User: A binder for ATP synthase subunit s, mitochondrial, from Polyneoptera, faces a mixed surface: tryptophans and other greasy side chains lie beside charged and polar groups, which are costly to bury without a partner. What chemistry suits such a site?

The target: MNIPRITYYSRRHFWAWLNIVWNRVDNDRIQEVGPDLACAEWLMRNGALVKWAGKADYLKDYDSLKEGEGKGGYYIEEIDATEASIMHVGFPHFHGCKHIKKIKLQRCSNVEDKALKSLEILKNSLQHLQVISCGNVTDKGVKSLTTLVNLETLLLYDLPEVKCCKDCALILQESLPKCQVDYRVTEHPHKRYHSTADCPQDTPEKKTNIRE

The starting minibinder, of 94 residues: DDEEEKKQMMRIGLRNRDDLRRFKRNMRRFLEFHGRLNEEDKEEIKEIIELLKELLKDDDEELIERLIEKVFEFFEKQGFDFDDDDRRRRRRRR

Computed backbone of the complex, before any changes:
């Protein structure tokens, strides 16, 4: 039928298949070191940065992570998943992590609607969420965030597969009245972007140069 | 058959330079952040990373085939299932 779709399918299916290995839940490891350290290992092997509760800096290497190896006292508080390869298959690692307050999902190509829905595991602790430039997130994924009743801030920006972001923002505001929902729809001071009745598509235009 | 299909998909990916760089980066992170690797596993991953480095220098069909065999051998040992789920369910019923 579609020759370009067959070529695209082959490349995406290869990486989707292989990414499962990086992401699969390791129950033996969770039993060995507890949920927070096992979750941190999952996050960091997928390129995310983790910050322990009570610490000022994000962990950047395994030696720093190993300092937390041992029972008790080390709890994930913040996650920066910029360009991380995490996918919904790995999100069950969040079970048992009771202190995660802040997550940034920026340019996470393997994050889609199932992954966003799985964040409900963290509904009792998650207070700050950013979802930025995640190309496979749709209206359904954004609307699934209504379960995160403890959210204080929610930033949504540059989500090209969300068709009706005004509708999404209204639903989120109604469901999460305490949350400051920031769906960036206007960011360019010299140009106004028009949306249809319910689908704005404004994104902030800032320095987007990639390093690595 | 599913294994052979996956090997063919991998051959396509290994000829793409961006995919090669991504694969090498993921293998390095797996080596660094997988808390249950013994020394033999670490050496196998290091060998895979070295083959990926060589492929980034020169496209070599024999290196591609060698890399595919090592990758499949390693991940099969790690418990990744290459078989079709339907075929596995058929064998359990019998």
């Amino acid at each position: 039928m579609n020759i370009p779709r067959i070529t695209y399918y082959s490349r995406r299916h290869f990486w989707a298949w292989l990414n499962i290995v990086w992401n699969r839940v390791d129950n033996d490891r969770i039993q060995e070191v507890g949920p927070d350290l096992a979750c941190a290992e999952w996050l960091m092997r997928n390129g995310a940065l983790v910050k322990w509760a009570g610490k000022a800096d994000y962990l950047k290497d395994y030696d720093s992570l190993k300092e937390g190896e041992g029972k008790g006292g080390y709890y994930i508080e913040e996650i920066d998943a910029t360009e991380a390869s995490i996918m919904h298959v790995g999100f069950p690692h969040f079970h048992g992590c009771k202190h995660i307050k802040k997550i940034k999902l920026q340019r996470c190509s393997n994050v889609e609607d199932k992954a966003l829905k799985s964040l409900e595991i963290l509904k009792n602790s998650l207070q700050h969420l950013q979802v930025i430039s995640c190309g496979n997130v749709t209206d359904k994924g954004v609307k699934s965030l209504t379960t995160l009743v403890n959210l204080e801030t929610l930033l949504l920006y540059d989500l090209p597969e969300v068709k009706c972001c005004k509708d999404c923002a209204l639903i989120l505001q109604e469901s999460l009245p305490k949350c400051q929902v920031d769906y960036r729809v206007t960011e360019h001071p010299h140009k106004r972007y028009h949306s249809t009745a319910d689908c704005p598509q404004d994104t902030p235009e800032k320095k987007t140069n990639i390093r690595e | 058959d599913d294994e052979e299909e996956k090997k063919q998909m991998m051959r396509i990916g290994l000829r793409n330079r961006d995919d090669l760089r991504r694969f090498k980066r993921n293998m390095r992170r797996f080596l660094e952040f997988h808390g249950r690797l013994n020394e033999e596993d670490k050496e196998e991953i290091k060998e895979i990373i070295e083959l990926l480095k060589e492929l980034l220098k020169d496209d070599d069909e024999e290196l591609i085939e060698r890399l595919i065999e090592k990758v499949f051998e390693f991940f099969e040992k790690q418990g990744f299932d290459f078989d079709d789920d339907d075929r596995r369910r058929r064998r359990r019923r019998r």

Reply: Every structure and binding effect here comes from computed predictions of the interface, not from measurement. Initially, binder helices 1, 2 and 4 and nearby loops meet the target's hydrophobic stretch from F14 to W22, while helix 2 also reaches target R45 and Y62.

User: What do the mutations D19F, in helix 2, and F75Y, in helix 4, do?

Reply: The candidate is predicted to bind about as well as the start, which stays in place. Binder F19 gives up the aspartate's salt bridge to target R11 and hydrogen bond to W15, resting instead against W15 and L18. Binder Y75 keeps target L18 and V21, adds W17 and W22, and hydrogen-bonds to the L18 backbone. The pose shifts, and gains may offset losses.

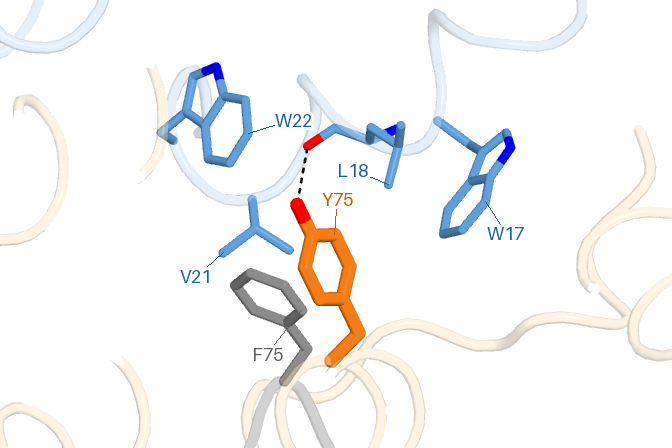
F75Y is shown with the old side chain gray, the new one orange, and target W17, L18, V21 and W22 blue. Throughout, dashed lines are the polar contacts of just the one model drawn; the text follows the consensus of the predictions, so the two can differ.

User: What about E32M, in helix 2, with F75W?

Reply: The modelled interaction is essentially unchanged, so neither is kept. Binder E32 lies against target Y62 and hydrogen-bonds to its backbone, whereas methionine only grazes it. Binder W75 makes the same additional contacts as tyrosine, suggesting room for a larger ring.

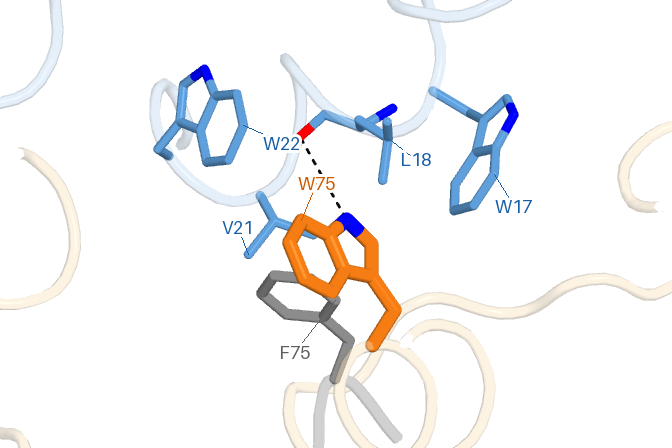
F75W is shown with target W17, L18, V21 and W22.

User: And R36V, in a loop, with F75D?

Reply: This candidate is predicted to bind much more weakly and is dropped. It has no reliable placement, so only the old contacts offer clues. Valine cannot reproduce binder R36's salt bridge with target D26, and aspartate puts a charge where binder F75 meets target L18 and V21. Either could be costly.

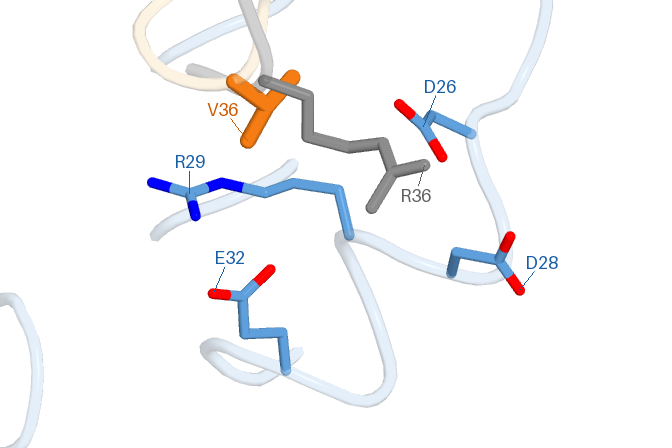
R36V is shown with target D26, D28, R29 and E32.

User: How does K6Y, in helix 1, fare with the loop mutation H34R?

Reply: The modelled interface deteriorates sharply, and the start remains the best design so far. Beforehand, binder K6 leans on target W17, while binder H34 has no consistent partner. The candidate cannot be positioned with confidence, so contacts do not explain the loss.

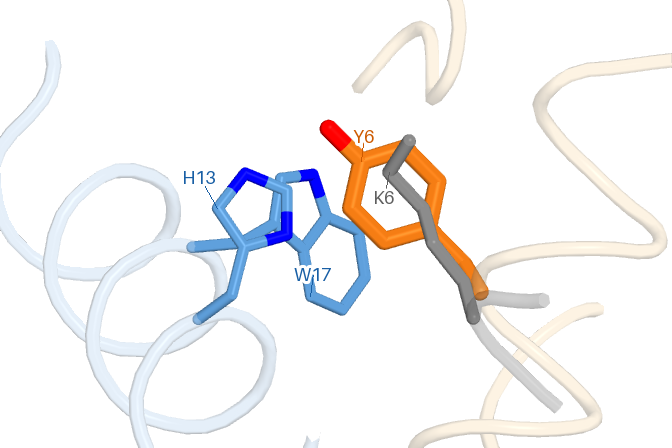
K6Y is shown with target H13 and W17.

User: What happens with N26R, in helix 2, and R94Q, at the C-terminus?

Reply: The pair is predicted to improve binding, and both are carried forward. Binder N26 simply rests against target W22. Arginine keeps that contact and adds a hydrogen bond to target N19 and a backbone hydrogen bond with W22, although binder F23 loses touch with W22. Binder position 94 has no lasting contact either way, so arginine's longer polar reach is the likelier cause.

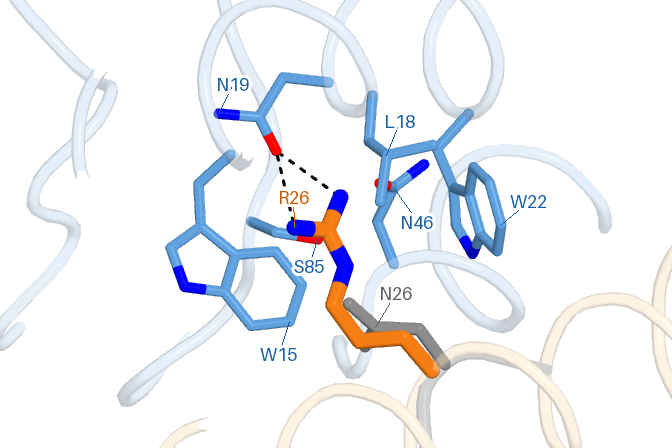
N26R is shown with target W15, L18, N19, W22, N46 and S85.

User: From there, what about I12E, in helix 1, and R28S, in helix 2?

Reply: The candidate is predicted to bind more tightly and becomes the best design so far. Binder I12 touches target T7 and S10, whereas glutamate only brushes R11; binder position 28 has no steady partner before or after. The benefit may be indirect: binder G13 gains a backbone hydrogen bond with target W15, binder L14 meets target F14, and binder R26 reaches target L18, though binder D19 loses its hold on W15.

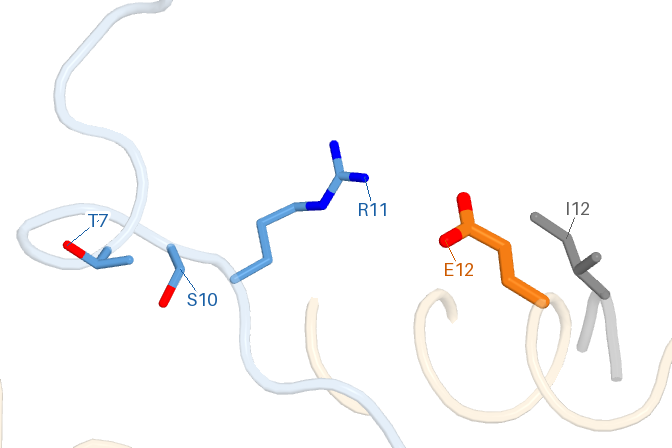
I12E is shown with target T7, S10 and R11.

User: What do K6F and the helix 2 mutation R29L do?

Reply: The modelled interaction gets stronger, and both are kept. Binder K6 has by now no stable contact, while phenylalanine settles against target W17. Binder L29 retains the arginine's contact with target R45 but not G47. The pose shifts, and binder D81 gains a backbone hydrogen bond with W17. Aromatic packing and removal of a positive charge beside target R45 could both help.

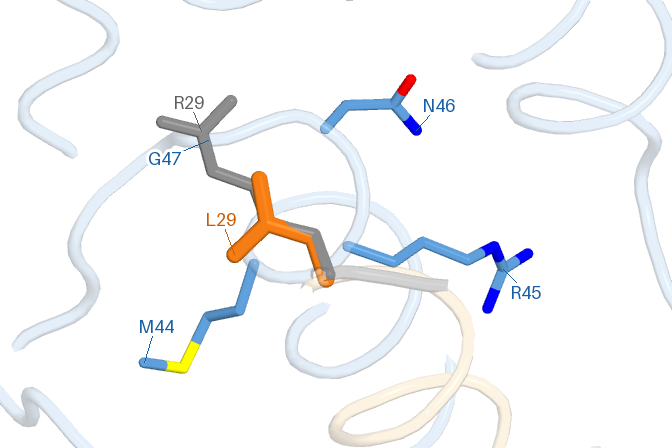
R29L is shown with target M44, R45, N46 and G47.

User: And F30G, in helix 2, with R36N?

Reply: These are predicted to impair binding and are set aside. Binder F30 covers target W22, which glycine scarcely reaches, and glycine may also loosen the helix. Binder N36 still touches target R29, but a hydrogen bond replaces the salt bridge to target D26. The pose moves, and either mutation could be responsible.

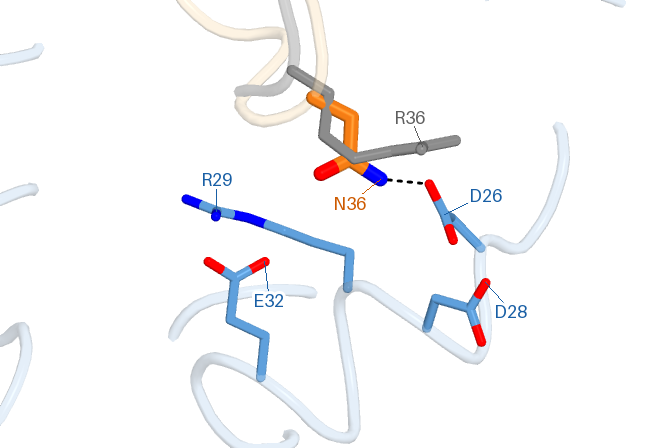
R36N is shown with target D26, D28, R29 and E32.

User: What about F6Y with the loop mutation F82I?

Reply: The candidate is predicted to bind worse, so both phenylalanines stay. Binder Y6 still meets target W17, but binder I82 loses that contact. In the shifted pose, binder M9 leaves target H13 and W17, and binder G13 loses its bond to W15. Disturbed packing around W17 is a plausible cause.

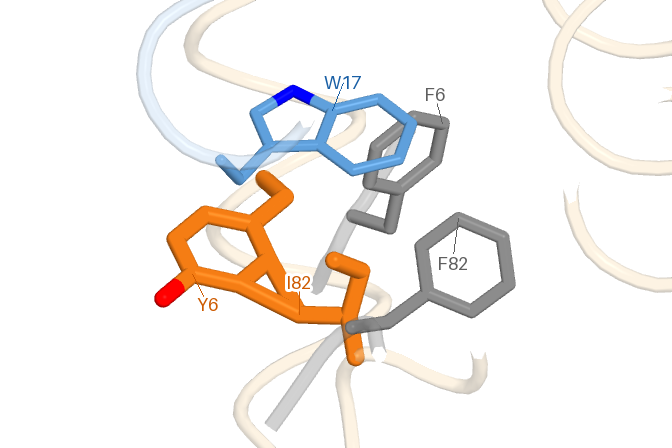
F6Y and F82I are shown with target W17, the old binder laid onto the new pose.

User: How does F30M fare alongside F75Y?

Reply: The modelled interaction gets much weaker, and the pair is discarded. Binder M30 still touches target W22, while binder Y75 trades target W17 for L18. As the pose shifts, binder G13 and L14 lose their grip around target F14 and W15. Since F75Y appears in an earlier neutral pair, suspicion falls on losing the ring at position 30, though the surrounding design now differs.

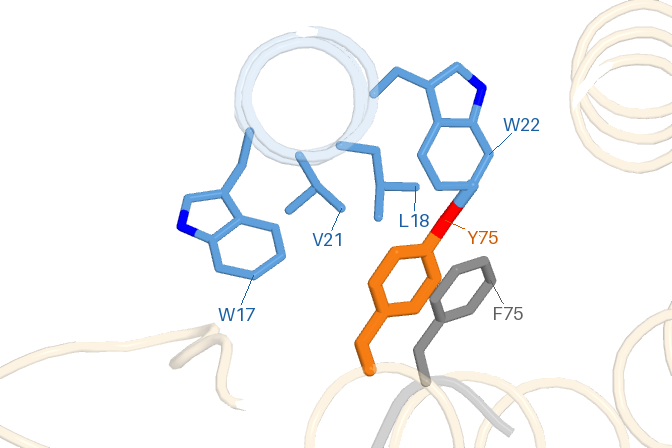
F75Y is shown with target W17, L18, V21 and W22.

User: What follows from the loop mutations D81I and R93Y?

Reply: Predicted binding stays about level, and neither is adopted. Binder I81 only skims target W17, losing the backbone hydrogen bond, and binder position 93 has no regular partner in either form. Nearby rings rearrange, with binder F80 taking over from F82 against target W17, which may compensate.

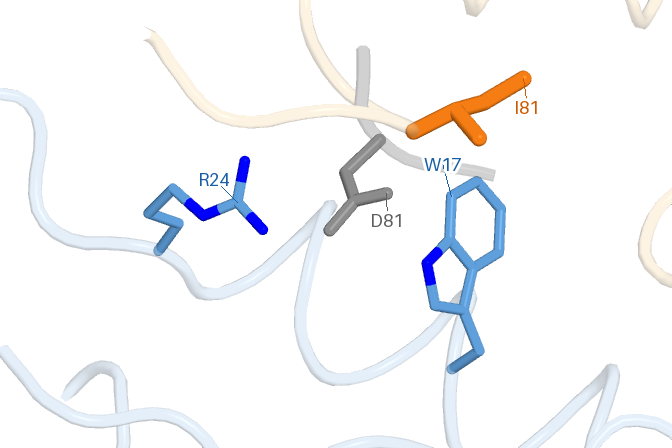
D81I is shown with target W17 and R24.

User: And R26V with R93Q?

Reply: The candidate is predicted to bind more weakly and is not kept. In the best design so far, binder R26 lies along target L18 and W22, hydrogen-bonds to N19 and S85, and makes a backbone hydrogen bond with W22. Valine retains only the W22 packing. With binder position 93 still disengaged, the short, nonpolar valine probably explains the decline.

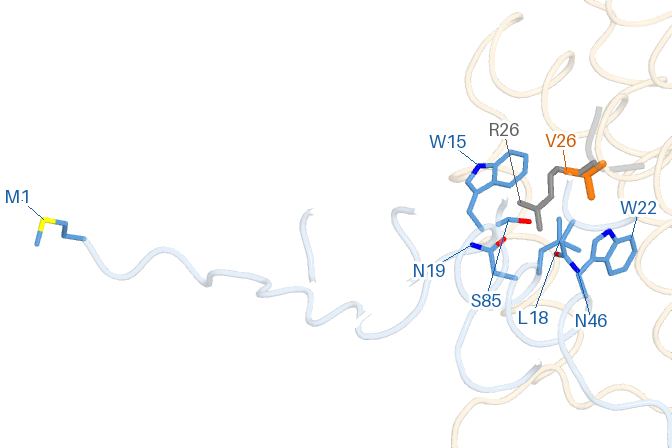
R26V is shown with target L18, N19, W22 and S85.

User: What about R26Q together with E32Q?

Reply: The modelled interface deteriorates, so neither goes forward. Binder Q26 preserves the packing and backbone bond with target W22 but loses L18, N19 and S85, suggesting that polarity without length or charge is insufficient. Binder Q32 also loses the bond to target Y62's backbone, making only glancing contact with K60, D61 and Y62.

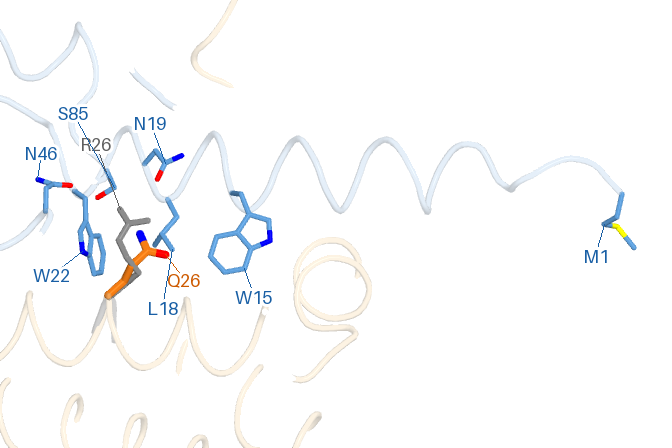
R26Q is shown with target L18, N19, W22 and S85.

User: What do M10K, in helix 1, and E32L do?

Reply: They are predicted to impair binding severely and are dropped. Binder M10 sits against target F14, whereas lysine finds no steady partner. Binder L32 loses target Y62 and just brushes K66. The pose shifts, and binder F6 and M9 lose contacts too. Because E32M loses the same hydrogen bond in a neutral pair, a charge at hydrophobic position 10 seems the likelier problem.

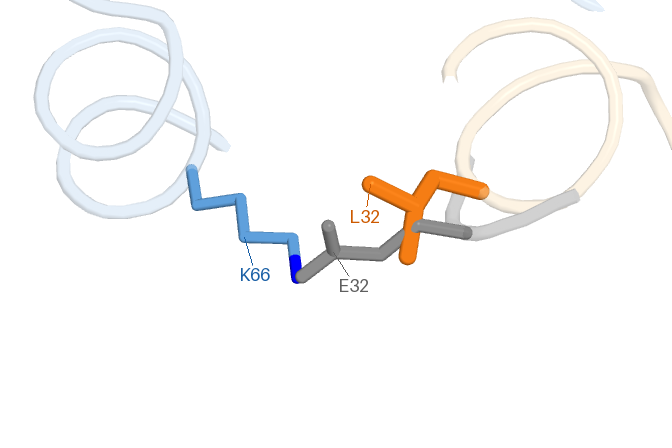
E32L is shown with target K66, the old binder laid onto the new pose.

User: How about F80Y and F82R, in the loop after helix 4?

Reply: The modelled interaction holds roughly steady, leaving the best design so far unchanged. Binder R82 gives up target W17 and lightly touches R24. Binder Y80 keeps target V21 and gains a backbone hydrogen bond with W17 as binder D81 loses its own. This loop appears able to exchange contacts.

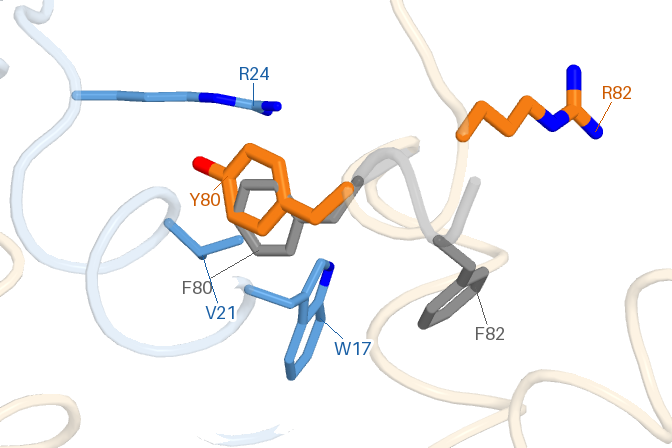
F80Y and F82R are shown with target W17, V21 and R24.

User: And R26K with K46R, in helix 3?

Reply: The candidate is predicted to bind about equally well, and neither mutation is retained. Despite a pose shift, binder K26 reproduces arginine's contacts, including the hydrogen bonds to target N19 and S85, and also touches W15. Binder position 46 makes no persistent contact either way. Lysine's length and positive charge probably let it stand in for arginine.

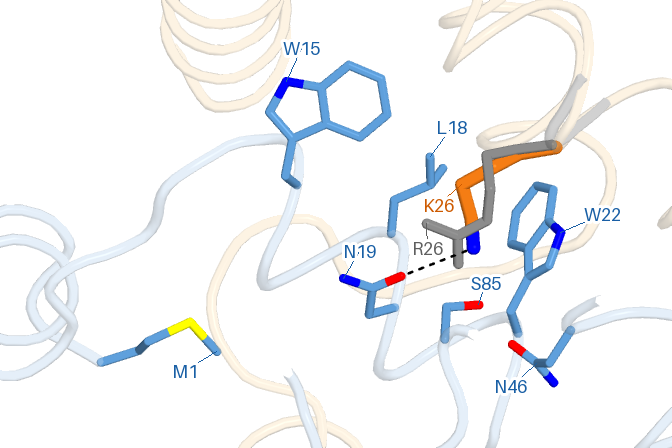
R26K is shown with target W15, L18, N19, W22 and S85.

User: Which design is best overall, and what does this target want?

Reply: The best carries K6F, I12E, N26R, R28S, R29L and R94Q, and is predicted to bind much more tightly than the start, with a confidently modelled interface.

Its sequence: DDEEEFKQMMREGLRNRDDLRRFKRRMSLFLEFHGRLNEEDKEEIKEIIELLKELLKDDDEELIERLIEKVFEFFEKQGFDFDDDDRRRRRRRQ

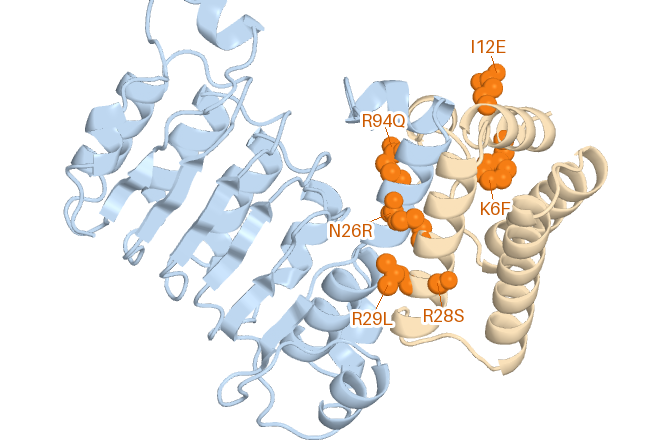
The whole final complex is shown with the target pale blue, the binder pale orange, and side chains that differ from the start as orange spheres.

Because mutations come in pairs, individual preferences are inferences. The predictions favor hydrophobic cover for the target's stretch from F14 to W22: binder F6 against W17, binder M9, M10, L14 and F23 around F14, and binder F30 and an aromatic residue at 75 against W22. At binder position 26, they favor a long, positive hydrogen-bond donor, arginine or lysine, that reaches target N19 and S85.

Around this core, the favored design sets an uncharged leucine at binder position 29 beside target R45, nests binder F33 among target M44, Y62 and L65, and pairs binder R36 with target D26. It also keeps the backbone bond from binder G13 to target W15, which several weaker candidates lose in the models. Binder positions 32 and 80 to 82 tolerate some changes, depending on the accompanying mutation.

The predictions argue against lysine at binder position 10, aspartate at 75, losing the ring at 30, and shorter side chains at 26 or 36. Tyrosine at 6 also deserves caution, since both candidates carrying it are predicted to bind worse.